User: Which surface does this 64-residue minibinder cover on its target, a bacterial thiamine pyrophosphate enzyme TPP-binding domain-containing protein?

Target: MKRAATVDRVADALEPGWLVVACNGMIGRELYTQADAPTRFYMIGSMGLASSIGLGLALVQPSKTVVVFDGDGNVLMNMGTLGSVAAAGVTNFYHVVFDNAAHGSTGDQRTISDSVPLEEVARAAGYRRALRVKGSEGLDAALATFFVDPGPAMLLVEVERGNQPGIGRVEPEPPELTARFRSAAMKSG

Starting binder: MPEPSEETVREIARKAKEANEAGIPFVGVNVPGVGPVWFPSFDLTEEEIRRIAAAVEEAARRAQ

Folding the sequences together gives this model.
Amino acid sequence: MKRAATVDRVADALEPGWLVVACNGMIGRELYTQADAPTRFYMIGSMGLASSIGLGLALVQPSKTVVVFDGDGNVLMNMGTLGSVAAAGVTNFYHVVFDNAAHGSTGDQRTISDSVPLEEVARAAGYRRALRVKGSEGLDAALATFFVDPGPAMLLVEVERGNQPGIGRVEPEPPELTARFRSAAMKSG
Amino acid sequence: MPEPSEETVREIARKAKEANEAGIPFVGVNVPGVGPVWFPSFDLTEEEIRRIAAAVEEAARRAQ
């Protein structure tokens, strides 16, 4: 599956009112273009920080579901967060990782995530659940229960490299994005 | 969540103010036994600061 299609499929499984923090770059742009909502924050800069923000939201809003959309590179930049999420024991925290480490068949190019299976690292760090899937059928099967059972949990999805045409930039400026998200994230109930 | 200590409330308020003055929309707080955690910093009300402080203290208690 292409990354944009995978992002769109995961976004379709989210309920209204769930908080989403998306890492910077194409994953955030793909979420914004395909499924924007006021409850969704798109990182601009600060590589690796999305999961730390998601942890804070999960702590301050224990009655809300928090979903982090991360890339494999973003997780590698801040692997310490996996330990922090596990230590906090946040049951409302869900970590979706779009991993483009797929396939020795795309030439001889290896990435760090080929030799560091991030879902196994998350499990070893103390995530309650962690699983790796690929293909649309594997993803659909995982999504049937992934958000139902308590976290902290990681769903690592293998994605194909390449950018989809027509994916624009995140349009709101950073202060506007922050104000919109803060309002949605800090509301009671 | 239990009422937070005034010490933690003041620390969160100070950090949020410093972040706002620097134009940084999130504030990082080290939670004992957990590590760094990030919260929105922009235009926090006193009630919201108290909620963050309470969450920080609860997380620290649970991690011990």

Reply: It covers a largely hydrophobic, helical surface. The binder's second strand lies along target residues L49 to V60 and reaches S84 and A88, while the following loop and second helix meet the target around R182 and M186. All structures and binding changes here are computed predictions, not measurements.

User: Would D43A leave the binder holding the target any differently from the starting design?

Reply: Yes, more weakly, the prediction says. This loop residue hydrogen-bonds to target R182 through its backbone, and alanine keeps that bond, so the contacts don't explain the drop. The starting design remains the incumbent, the best so far.

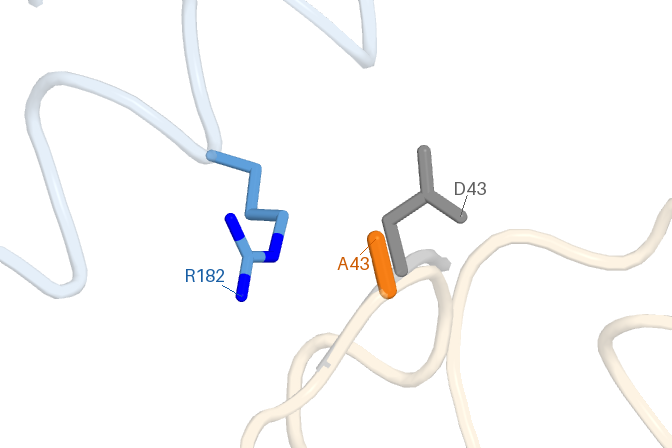
D43A beside target R182, with the old side chain gray, the new one orange and target residues blue. Only one of the repeated predictions is pictured each time, with dashes for its possible hydrogen bonds; the text goes by what most predictions agree on, which may be fewer bonds.

User: I'm worried V34L/W38N might wreck binding. Should I be?

Reply: No, predicted binding is about the same. Both sit on the second strand. Leucine keeps the backbone bond to target S84 and shifts its packing from S84 and A88 to A87 and A88. Asparagine gives up tryptophan's packing against target L49 and S52 but adds hydrogen bonds to S52, while binder V37 loses target L59. Gains and losses may cancel, and neither mutation is kept.

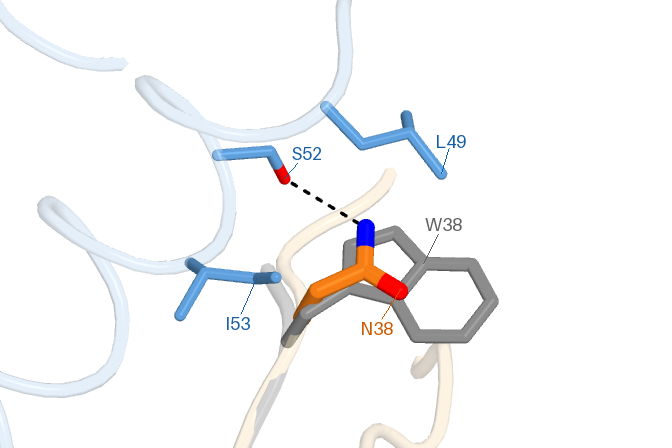
W38N with target L49, S52 and I53.

User: If the incumbent acquires I52T, which direction does binding move?

Reply: Upward, in the prediction. This second-helix residue trades contact with target M186 for V60. Binder F39 picks up target L59 as V37 lets go of it, and binder R51 loses its hydrogen bond to target Q61. The smaller side chain may let the helix settle more comfortably. I52T is carried forward.

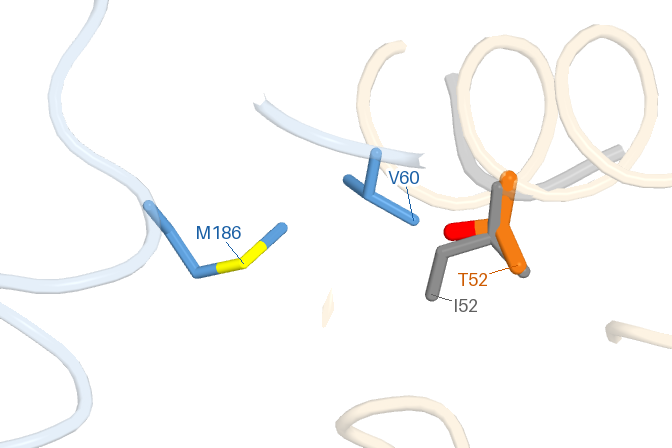
I52T with target V60 and M186.

User: Does E48I give the target a stronger partner than the incumbent?

Reply: No, a far weaker one is predicted. From the second helix, glutamate forms a salt bridge with target R182 and rests against M186, whereas isoleucine makes no lasting contact. Binder P40, F42 and D43 also lose their respective contacts with target M186, T178 and R182, suggesting that the charge pair anchors this whole region. E48 stays.

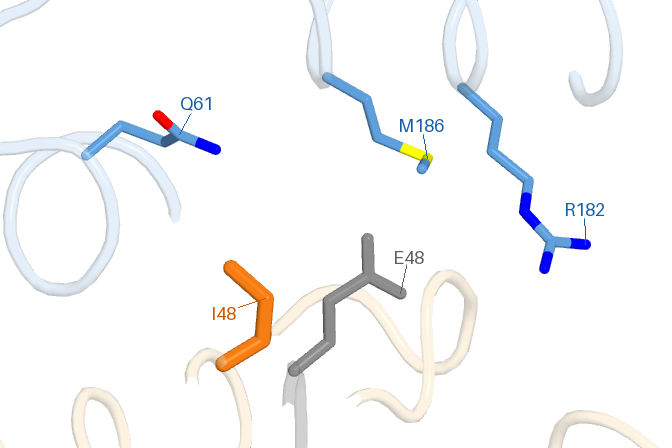
E48I with target Q61, R182 and M186.

User: Rate G35R as positive, negative or null for affinity.

Reply: Strongly negative, as modelled. This second-strand glycine only grazes target S84. The arginine variant has no reliably predicted placement, so any explanation is tentative: there may be no room for a side chain, or the backbone may need glycine's flexibility. The incumbent stands.

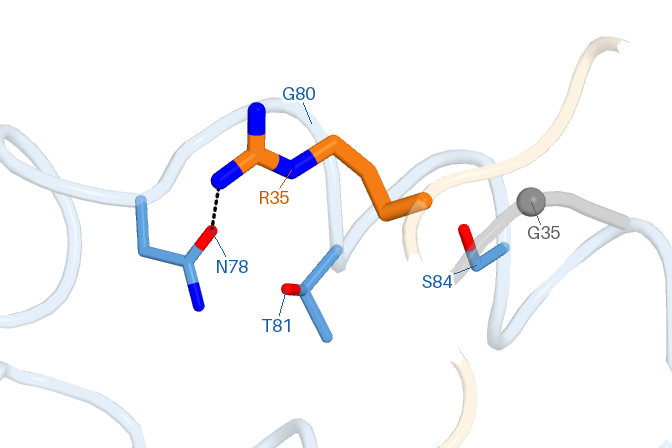
G35R with target N78, G80, T81 and S84.

User: Would W38E make the binder bind any differently from the incumbent?

Reply: Yes, it is predicted to bind more strongly. Glutamate loses tryptophan's contact with target L49 but still packs against S52 and I53, keeps the backbone-to-backbone bond with S52, and adds another backbone hydrogen bond to it. The bulky ring seems dispensable, and removing it may help seat the strand. W38E joins I52T in the incumbent.

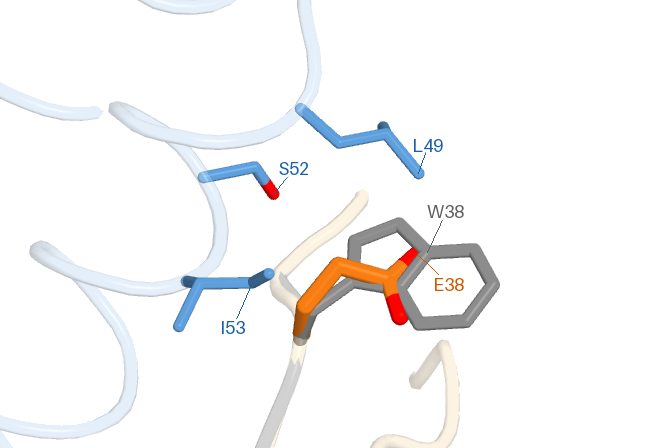
W38E with target L49, S52 and I53.

User: Should I worry that V27M/A60S might ruin binding?

Reply: No, it is expected to enhance it. Binder position 27 lies on the first strand and 60 on the second helix, and neither holds a target contact before or after. Binder P40 does gain target V60, so the effect may be indirect. This trial cannot separate the mutations, and both are kept.

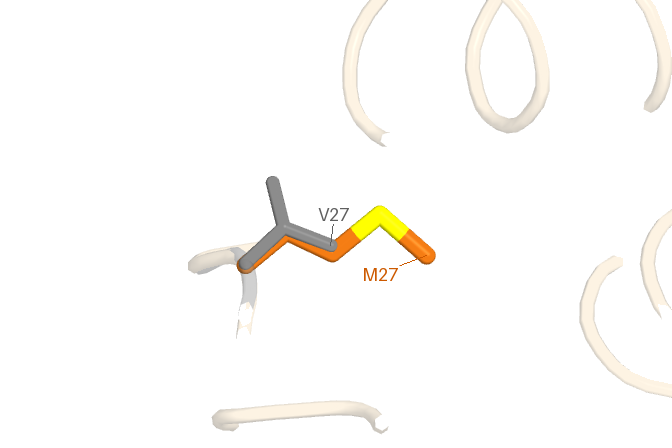
V27M, with no target residue near enough to draw.

User: Suppose the incumbent takes on A59L. Which way does binding go?

Reply: Downward, by the prediction. The second-helix alanine sits against target L59, while leucine reaches target A88 instead. Binder R51 gains target V60 and binder R62 bonds to the backbone of A88, but the second strand pays: V34 loses its bond to target S84 and its packing against A88, and E38 loses its backbone pairing with target S52. The extra bulk probably displaces the strand, and alanine stays.

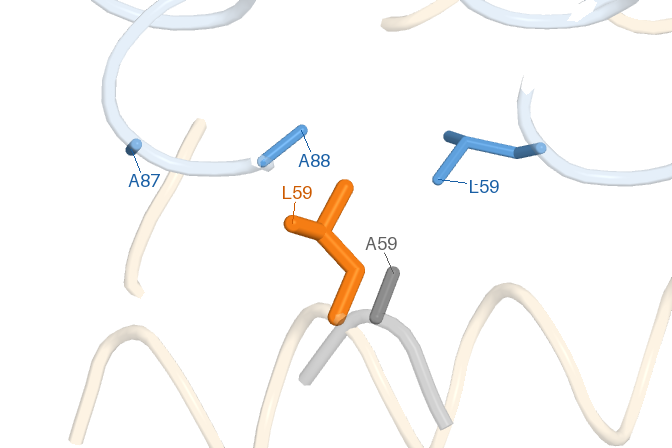
Binder A59L with target L59, A87 and A88.

User: Can you check whether F26L/F39W makes a stronger partner?

Reply: It makes a much weaker one, as computed. On the first strand, F26 touches target F41 and I53, but leucine reaches only I53. On the second, tryptophan keeps F39's contacts with target G56 and V60 but loses L59. Binder E38 also drops a bond to target S52, and P40 leaves target V60. Both phenylalanines may fit their patches closely, though neither mutation can be blamed alone. Both are discarded.

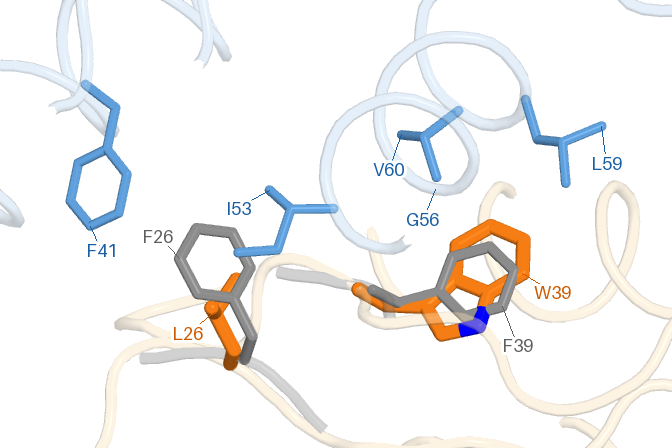
F26L/F39W with target F41, I53, G56, L59 and V60.

User: Is E38Q positive, negative or null for affinity?

Reply: Null, most likely, going by the prediction. Glutamine preserves glutamate's bonds to target S52 and its packing against S52 and I53, and adds L49. Negative charge therefore seems unnecessary here, which fits hydrogen bonds made through the binder's backbone. The incumbent keeps E38.

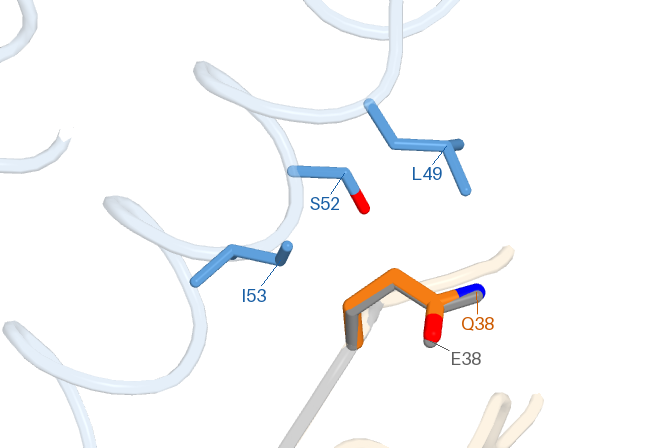
E38Q with target L49, S52 and I53.

User: Would V34L/F39Y change how the binder holds the target?

Reply: Yes, the modelled hold is weaker. Leucine again moves its packing from target S84 to A87, keeping A88, and tyrosine retains phenylalanine's contacts with target G56, L59 and V60. Nearby, however, binder P40 and T52 lose target V60, and A55 loses target L59. The added hydroxyl may disturb this hydrophobic cluster, but the trial doesn't isolate it. Neither is kept.

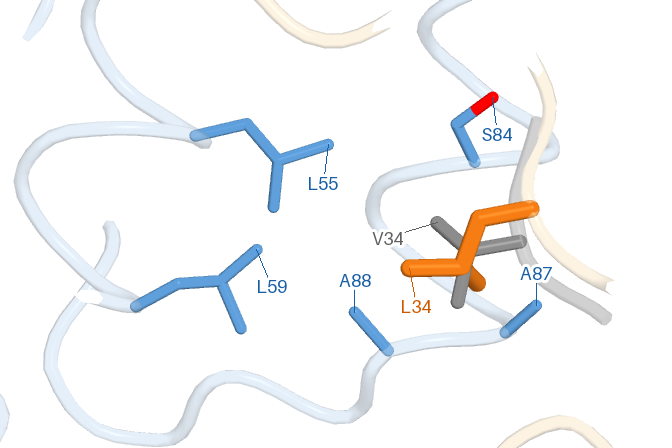
V34L with target L55, L59, S84, A87 and A88.

User: I'm concerned G35Y/R51H could damage binding. Is that justified?

Reply: Yes, binding is predicted to worsen greatly. Tyrosine, like glycine, only brushes target S84. On the second helix, R51 hydrogen-bonds to target S188 and the backbone of M186, whereas histidine lies against V60 and bonds to its backbone. Given G35R, losing glycine is a plausible cause, though histidine may contribute. The incumbent is unchanged.

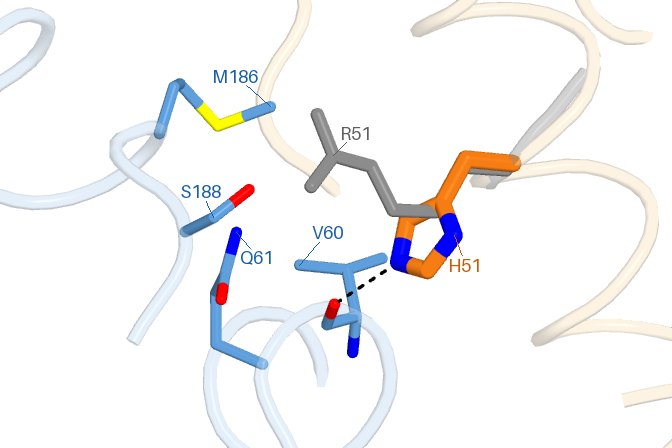
R51H with target V60, Q61, M186 and S188.

User: If V37M/A59S enters the incumbent, where does binding move?

Reply: Sharply downward, in the prediction. On the second strand, methionine adds target L59 to valine's contact with L55, while serine scarcely reaches the L59 side chain that alanine rests against. Binder E38 loses its backbone bonds to target S52, and V34 loses target A88. As with A59L, the strand seems to be unseated, here by either mutation or both. The pair is dropped.

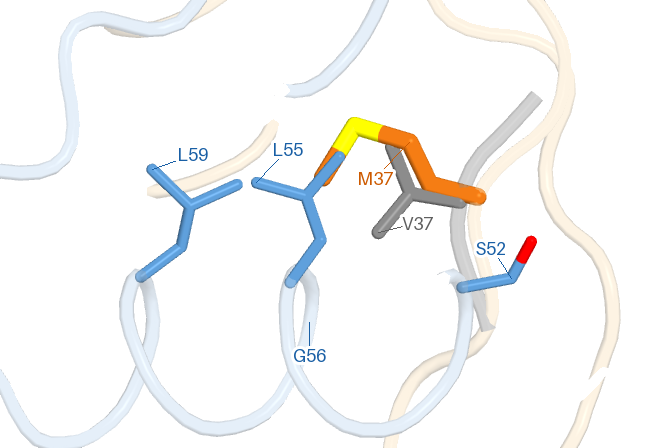
V37M with target S52, L55, G56 and L59.

User: Does R51I offer the target a stronger partner?

Reply: No, a roughly equivalent one is predicted. Isoleucine gives up arginine's hydrogen bonds to target M186 and S188 and only skims V60. Those bonds apparently add little, perhaps because water competes for them, which also points suspicion toward G35Y in the earlier pair. R51 stays.

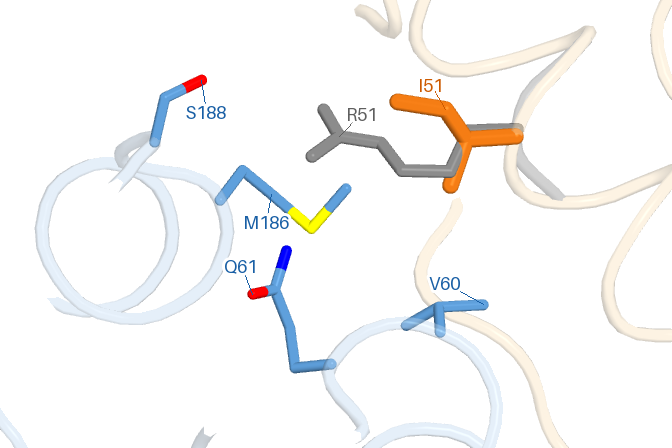
R51I with target V60, Q61, M186 and S188.

User: How does D43P rate for affinity: positive, negative or null?

Reply: Null, as far as the prediction goes. Proline keeps aspartate's backbone bond to target R182, although binder F42 loses its own. Since proline is uncharged too, lost charge alone is unlikely to explain D43A. Aspartate and proline may both support the loop's shape better than alanine. D43 is retained.

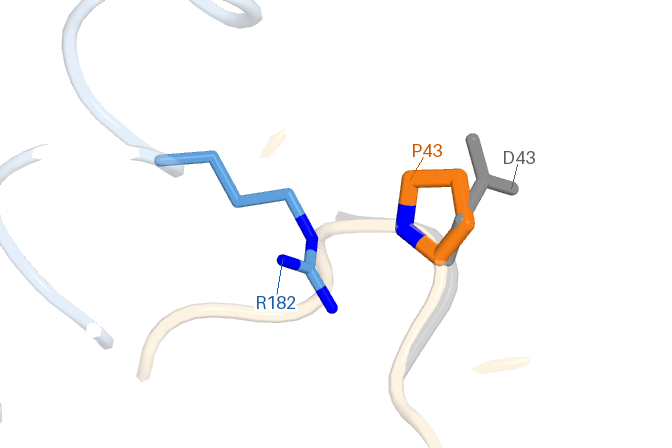
D43P with target R182.

User: Which design comes out best, and what does this target want from a binder?

Reply: The best carries V27M/W38E/I52T/A60S. It is predicted to bind far better than the start, with a confidently modelled interface.

Final binder: MPEPSEETVREIARKAKEANEAGIPFMGVNVPGVGPVEFPSFDLTEEEIRRTAAAVEEASRRAQ

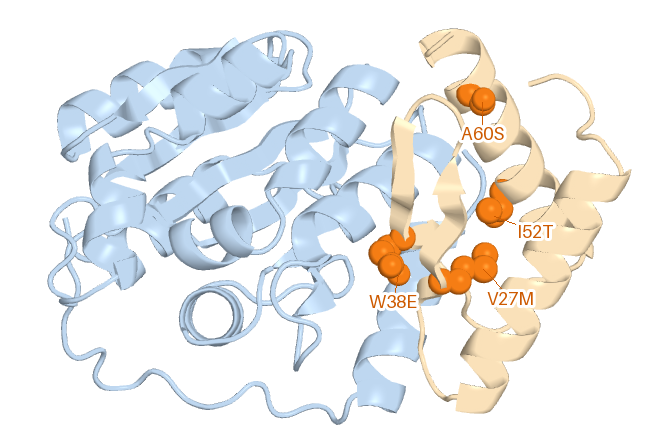
The final complex, with the target pale blue, the binder pale orange and side chains that differ from the start as orange spheres.

The predictions favor a closely seated second strand, with backbone hydrogen bonds from binder positions 34 and 38 to target S84 and S52. At 38, glutamate does better than tryptophan, and glutamine serves about as well as glutamate. Hydrophobic binder residues cover the middle of the site: F26 on target F41 and I53, V37 on L55, and F39 and P40 across G56 to V60. On the second helix, the predictions prefer glutamate at 48 to pair with target R182, threonine over isoleucine at 52, and a small alanine at 59.

Binder position 51 tolerates isoleucine, and 43 accepts proline but not alanine. M27 and S60 help as a pair without steady target contact.

The changes to avoid are removing the E48 salt bridge, putting a large residue in place of G35, and adding bulk that loosens the strand's backbone bonds. Keeping F26 and F39 also looks safer, though that evidence comes only from paired mutations.